# Mutating an antibody Fv against ribonuclease VapC

Target, ribonuclease VapC from Coriobacteriaceae: MGNAPSLLLDTNVWVDLYDGNRPLHLRAQALLTRAIERDAAIFYAVPTLKDLYYLLSRSLKHRARAEHESLRKEDAVSAESIAWACVENMQDIAAPVAVDLSDVWLAGTYRELHRDFEDNLVAAAATRCGADILVTNDEQFLRHCPVRAMDVADTLAYLGLSAYR

Starting Fv, with each chain numbered sequentially: VH: QVQLVQSGAEVKKPGASVKVSCKAFGYTFTDYVIHWVRQAPGQGLEWVGWILVDFPETRYAQKFQGRVTMTRDTSISTAYMELSRLRSDDTAVYYCARINNPDIPGFASWGQGTMVTVSS VL: DIQMTQSPSSVSASVGDRVTIACQASQYIYNELNWYQQRPGKAPQLLIYKASNLLSGVPSRFSGSGSGTDFTLTINSLQPEDFATYYCQQNYSMSATFGGGTKLEIK

Computed backbone of the complex, before any changes:
């Protein structure tokens, strides 16, 4: 018996998972599948739920405008309903990491290394839950992350290492 | 127990391609990543890339991007590294390697190496 | 790309000497650093993982230390079988990189 790995997924990975039109969608699906197969713990920072809802609903509304040359009321309702369902599913398959003022303070201490406030909150959440890997496809965050970070491809390879359980 | 057995030495001319094989024994091939590392005569170790065996993902060192292709055949538990547009400074011993245990994250198993010589 | 700078490139020493080899990473890698020994004509052998942990069967005269960016391999009381080339390698990224190597030669 060995230790199950733990992952905290950044917003861009969650959006890739739930938006089938994104180039990295299949890679995000593969990550989730392998994490489940390896009994890996999957975490998210609670504010990521808000980001997912906003980004998915906005993306769906944008596509509806492009297809219909306007945003119809039923398209807006449908986009919001889909975004709600994705937020609910995310809560079903992963564990939340609370974010309070101590995490904001910790994010502030990362500022010299990485200037993005939202990324630093995600890093603080990864620190709070003791995640083995913060997973993100953001190249600047990967280069300047205060915690151990990998993109999805590298995380897939990392989970192959942990198949020995 | 874990054993990685590589194909034999190769002599190639500049501009050609070489494909080195690495056959795995003693473990479930699809559960592990295969890394490739090379070493020019009298020089240090240089990481070439990795291939994920059960999902077709690869990562290559930037130096080899566009010239290296890593593949595998899961039916015969074999990984491959192909290097194209060879030049004399590609002359090296090419190793396959893997990490045996996630708690010991170094390359604990290595193939015997495949000498690739590129000369006119 | 995480660059690994290893020094010195070679050392001449006698049996019984204490030797120290340094390795520096271009960014913070915590303790995700491994050390290898390579004898001529052979594949590298893992000695130390996670900066300071000896692999089973590695003699206690080997030790590793450091964290963050600066790491050291120390060999106390050199033995004849220790004359080889030593490499550091980071595994903080799945895109591994090696130091340039240190050749340890008999004086």

All structures and binding outcomes here were predictions, with no experimental measurements behind them.

## Round 1: VH V33A+F55Y+D103E

VH Val33 rested on target Ala157, VH Phe55 lay against target Ala30 and Leu156, and VH Asp103 had no regular partner. Predicted binding was weaker, so the start remained the parent sequence.

VH Tyr55 added a hydrogen bond to the target Arg27 backbone and VH Glu103 grazed target Asn3, but VH Ala33 lost contact. The missing hydrophobic packing may have outweighed those gains.

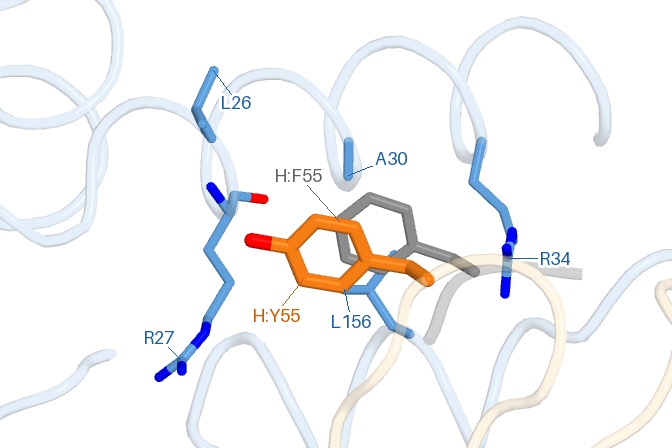
VH F55Y near target Arg27, Ala30 and Leu156, with the old side chain gray, the new one orange and the target blue. Throughout, dashed lines are the polar contacts of just the one model drawn; the text counts only contacts that most of the models share.

## Round 2: VH N100E+P102R, VL S95R

Of these residues, only VH Pro102 engaged the target, at Leu161, Ser162 and Tyr164. The variant was expected to be a stronger binder and became the parent sequence.

VL Arg95 formed salt bridges with target Asp151 and Asp154. Despite nearby target Arg38, VH Arg102 settled against target Pro5, Tyr158 and Leu161 and hydrogen-bonded to the backbone of Leu161 and Ser162. VH Glu100 only brushed target Ser162. Both charge pairing and the new packing plausibly helped.

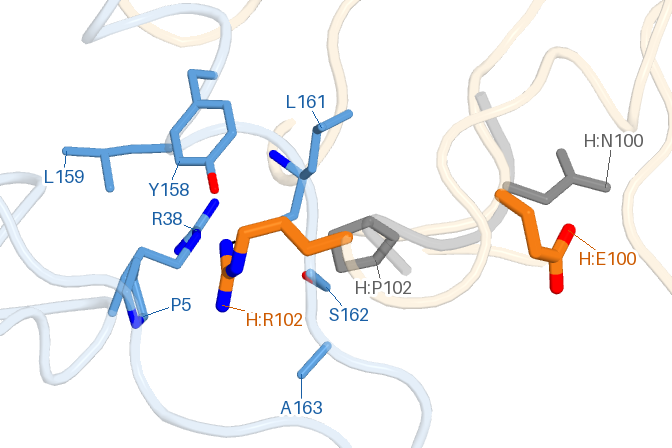
VH N100E+P102R near target Pro5, Arg38, Tyr158, Leu161 and Ser162.

## Round 3: VH Y32A+N101D+D103S

VH Tyr32 contacted target Ser162, VH Asn101 met target Ala163 and Tyr164, and VH Asp103 skimmed both ends of the target chain. Predicted binding was about the same, and the parent sequence stayed.

VH Ala32 and Ser103 made no lasting contact, while VH Asp101 kept target Ala163. Elsewhere, VH Asp31 paired with target Arg38 and VH Val33 reached target Leu161, perhaps offsetting the losses.

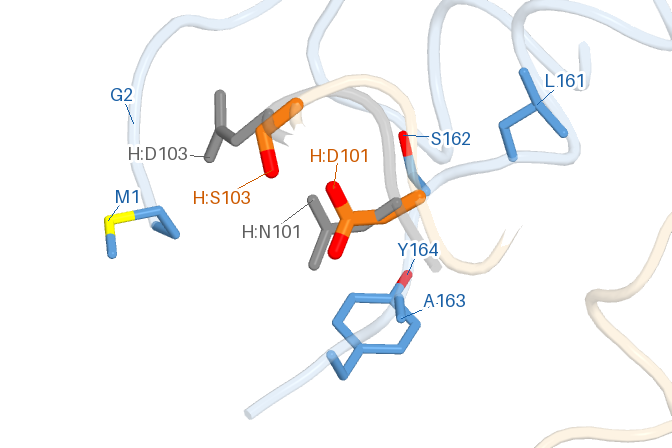
VH N101D+D103S near target Met1, Gly2, Ala163 and Tyr164.

## Round 4: VH L52K+I99L+N101K

VH Leu52 sat against target Arg34 and Leu156, VH Ile99 against target Leu161, and VH Asn101 against target Ala163 and Tyr164. Expected to be a far weaker binder, this variant was dropped.

It could not be placed reliably on the target, leaving its contacts unknown. Putting a lysine's charge against hydrophobic target Leu156 was one possible cause.

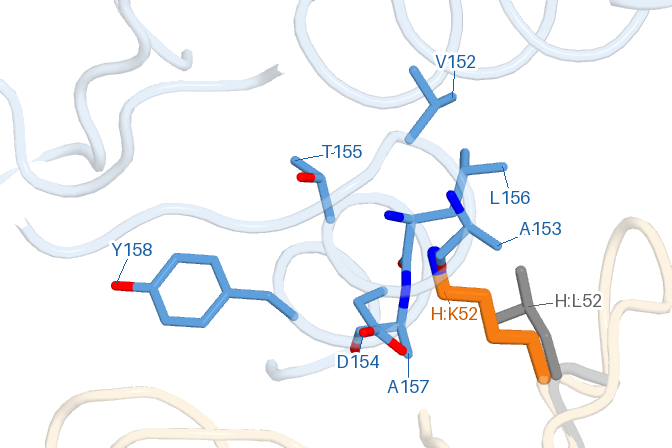
VH L52K laid onto the parent sequence's pose, near target Ala153, Leu156 and Ala157.

## Round 5: VH Y32H+I99A

VH Tyr32 and Ile99 touched target Ser162 and Leu161, respectively. The mutations left predicted binding essentially unchanged and were not kept.

VH His32 lightly touched target Gly160 through Ser162. VH Ala99 still reached target Leu161, suggesting that this contact needed little bulk.

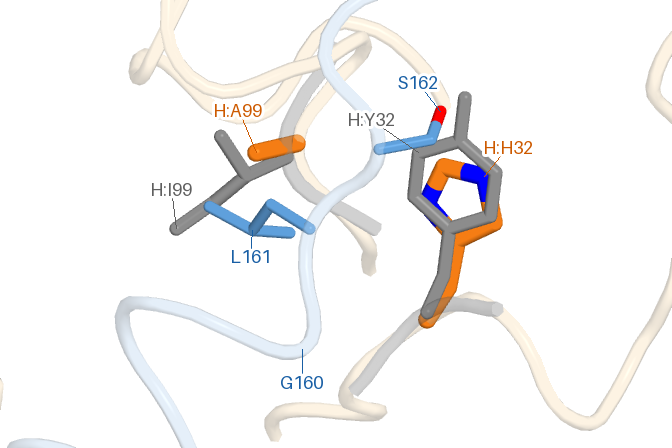
VH Y32H+I99A beside target Gly160, Leu161 and Ser162.

## Round 6: VH L52H+R102K, VL E32V

VH Leu52 contacted target Arg34 and Leu156, VH Arg102 lay across target Pro5, Tyr158 and Leu161, and VL Glu32 formed a salt bridge with target Arg148. Predicted binding was much weaker, and the parent sequence stood.

VL Val32 lost the salt bridge, and VH Lys102 shifted to target Asn3 and Tyr164. Either change could have cost more than VH His52 recovered by hydrogen-bonding to target Arg34 and the Leu156 backbone.

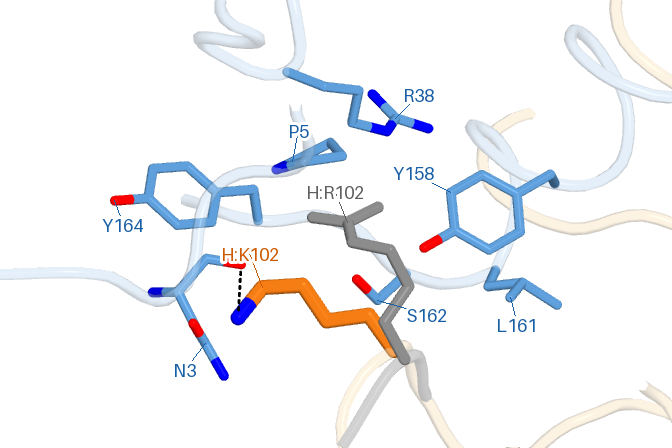
VH R102K with target Asn3, Pro5, Tyr158, Leu161 and Tyr164.

## Round 7: VH W50L+E100K+D103N

VH Trp50 covered target Ala153, Asp154 and Ala157, whereas VH Glu100 and Asp103 made only glancing contacts. The result was expected to be a much weaker binder and was discarded.

No dependable bound structure emerged. Losing the broad indole ring against the target helix was a reasonable suspect, though the loss of negative charge in CDR-H3 could also have mattered.

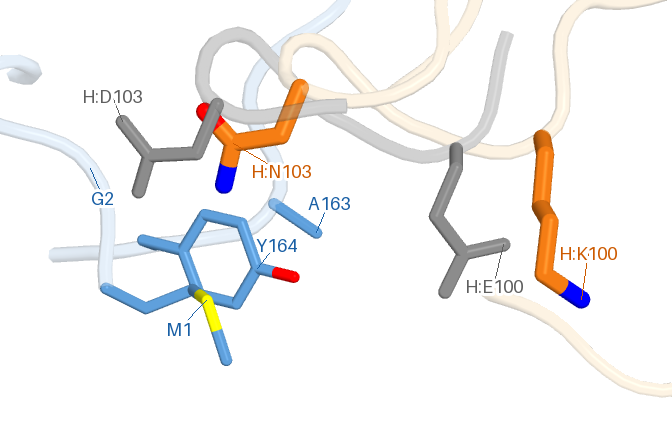
VH E100K+D103N with target Met1, Gly2, Ala163 and Tyr164.

## Round 8: VH Y32H+F55L, VL Y30Q

VH Tyr32 met target Ser162, VH Phe55 leaned on target Ala30 and Leu156, and VL Tyr30 grazed target Pro146. Predicted binding was stronger, making this the parent sequence.

All the new side chains touched only lightly. Elsewhere, VH Trp50 gained a hydrogen bond to target Asp154 and VH Glu57 reached target Leu156, while VH Leu52 left target Arg34. CDR-H2 may have settled better, but the contacts offered no clear explanation.

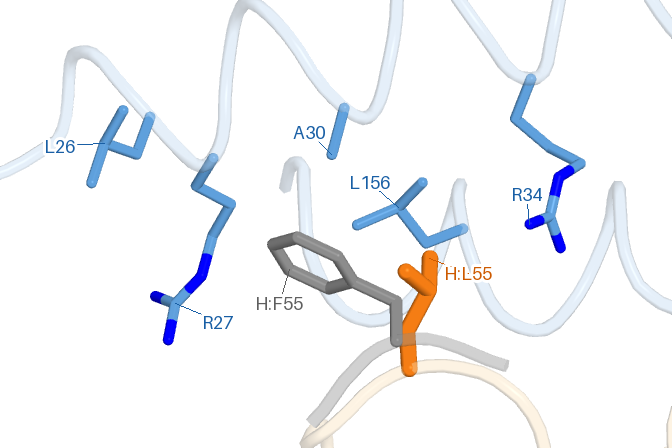
VH F55L near target Ala30, Arg34 and Leu156.

## Round 9: VH D31I+I99A+N101D

VH Asp31 brushed target Arg38 and Gly160, while VH Ile99 and Asn101 contacted target Leu161 and Ala163, respectively. The variant was expected to bind about equally well and was not adopted.

Each replacement made only faint contact, suggesting that these side chains contributed little.

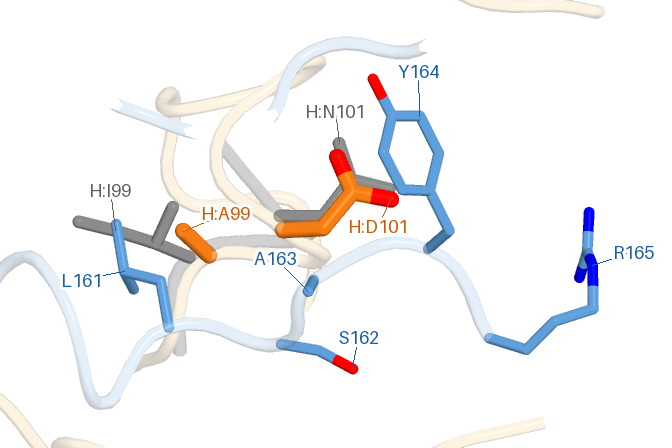
VH I99A+N101D beside target Leu161, Ser162 and Ala163.

## Round 10: VH H32L+L55I

VH His32 skimmed target Gly160 through Ser162, and VH Leu55 just reached target Arg34 and Leu156. This pair gave stronger predicted binding and entered the parent sequence.

VH Leu32 packed against target Arg34 and Gly160, with a main-chain hydrogen bond to the latter. VH Ile55 rested on target Leu156, and the VH Thr30 backbone bonded to target Arg38. The aliphatic replacements probably fitted more snugly, though neither was tested alone.

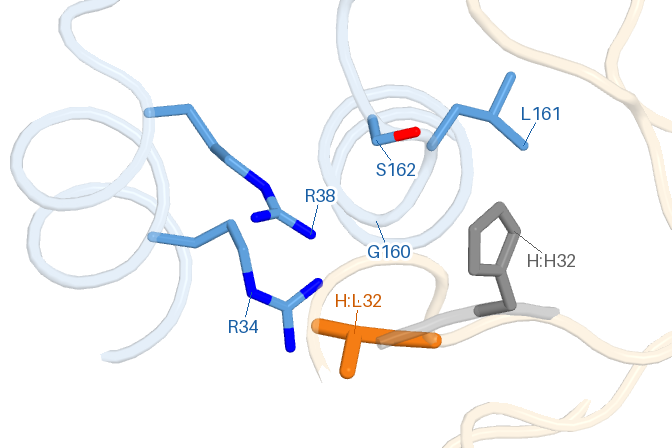
VH H32L near target Arg34, Arg38 and Gly160.

## Round 11: VH D31N+R102S, VL M94Y

VH Asp31 hydrogen-bonded to target Ser162, VH Arg102 spanned target Pro5, Tyr158 and Leu161, and VL Met94 nestled among target Met150, Asp154, Ala157 and Tyr158. Predicted binding was far weaker, so nothing was carried forward.

VH Asn31 lost that hydrogen bond, and VH Ser102 bonded to target Arg38 but no longer reached Pro5 or Tyr158. VL Tyr94 traded target Asp154 for Leu161 and a bond to the Ala157 backbone. Lost packing, an awkward ring or both may have been responsible.

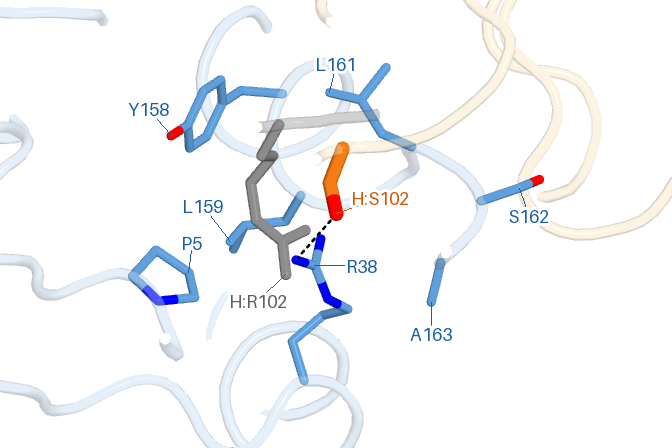
VH R102S with target Pro5, Arg38, Tyr158 and Leu161.

## Round 12: VH I99A+N101S+R102I

VH Ile99 touched target Leu161, VH Asn101 touched target Tyr164, and VH Arg102 combined its packing with bonds to the target backbone. Predicted binding hardly moved, and the parent sequence was retained.

VH Ala99 kept its contact, while VH Ser101 grazed target Leu161 and Ala163. VH Ile102 lost the hydrogen bonds but held target Pro5 and Tyr158, unlike lysine or serine earlier. That packing may therefore have mattered more than charge.

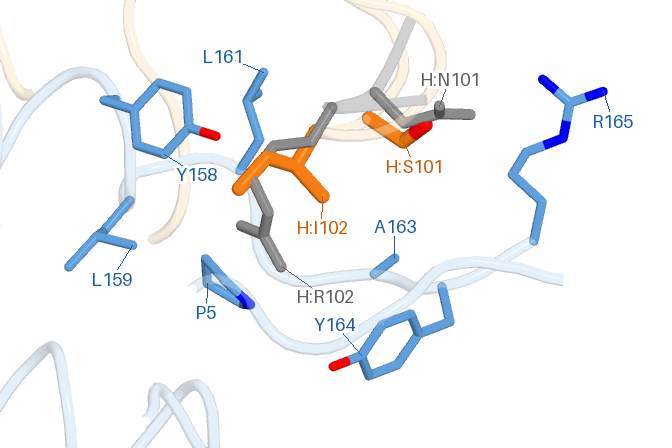
VH N101S+R102I near target Pro5, Tyr158, Leu161 and Tyr164.

## Round 13: VH D31P, VL Y92I

VH Asp31 bonded to target Ser162, and VL Tyr92 held target Arg148 through packing and hydrogen bonds. The variant was expected to be a weaker binder and was set aside.

VL Ile92 still contacted target Arg148 but lost the bond to its backbone. VH Pro31 disengaged, and the backbone bonds from VH Thr30 and Leu32 disappeared, suggesting that proline distorted CDR-H1.

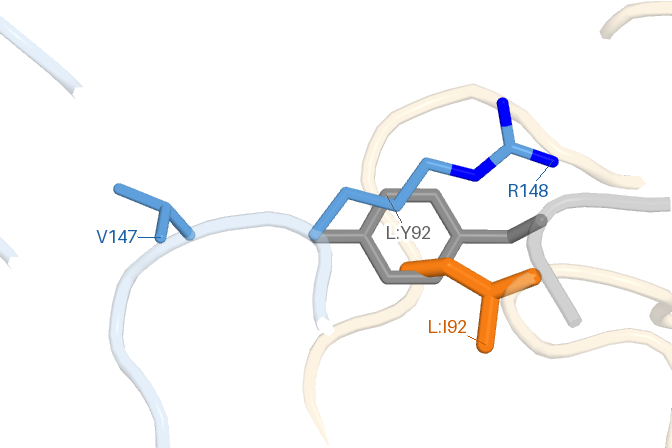
VL Y92I beside target Val147 and Arg148.

## Round 14: VH L52V+R59K, VL M94F

VH Leu52 covered target Leu156 and Ala157, VH Arg59 paired with target Asp151 and Asp154, and VL Met94 lay among target Met150, Asp154, Ala157 and Tyr158. Predicted binding came out weaker, leaving the parent sequence in place.

VH Lys59 preserved the salt bridges, but VH Val52 fell short of target Leu156. Like tyrosine before it, VL Phe94 exchanged target Asp154 for Leu161. CDR-H1 also lost backbone bonds, so the altered packing may have shifted the binder.

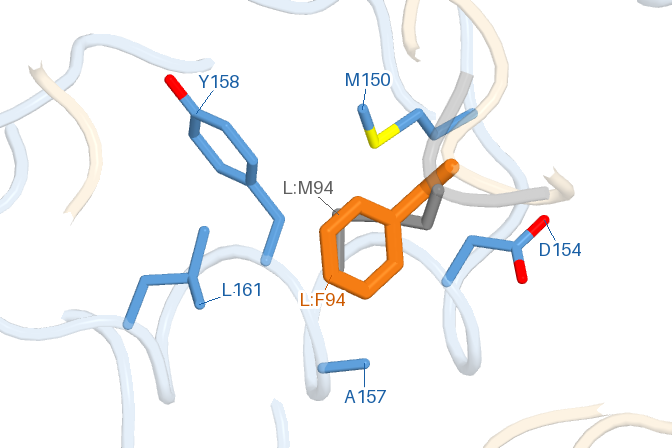
VL M94F among target Met150, Asp154, Ala157, Tyr158 and Leu161.

## The final design and what the predictions favor

The best design came from round 10 and was expected to be a far stronger binder than the start. It carried VH Y32L+F55I+N100E+P102R and VL S95R.

Final sequence: VH: QVQLVQSGAEVKKPGASVKVSCKAFGYTFTDLVIHWVRQAPGQGLEWVGWILVDIPETRYAQKFQGRVTMTRDTSISTAYMELSRLRSDDTAVYYCARIENRDIPGFASWGQGTMVTVSS VL: DIQMTQSPSSVSASVGDRVTIACQASQYIQNELNWYQQRPGKAPQLLIYKASNLLSGVPSRFSGSGSGTDFTLTINSLQPEDFATYYCQQNYSMRATFGGGTKLEIK

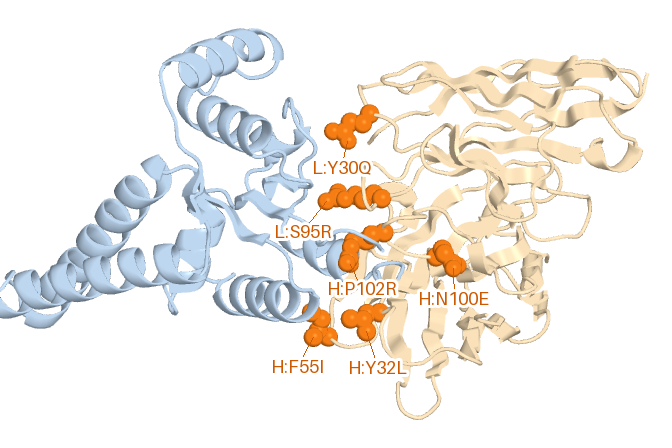
The whole final complex, with the target pale blue, the binder pale orange and side chains that differ from the start as orange spheres.

Because mutations came in groups, single-position preferences remain inferences. The predictions favor hydrophobic cover over target Ala153 through Leu161, from VH Leu32, Val33, Trp50, Leu52 and Ile55 and flexible VL Met94. At VH 102, they favor a side chain that packs against target Pro5 and Tyr158, as arginine and isoleucine did.

Around that core, they favor complementary charges: VH Arg59 and VL Arg95 for target Asp151 and Asp154, and VH Asp54, VH Glu57 and VL Glu32 for target Arg34, Arg27 and Arg148, respectively. VH 99 and 103 tolerated smaller residues.

Changes to avoid are those that accompanied weaker predicted binding, chiefly shrinking VH 33 or 50, polar or shorter residues at VH 52, proline at VH 31, aromatic rings at VL 94, and loosening the hold of VL Glu32 and Tyr92 on target Arg148.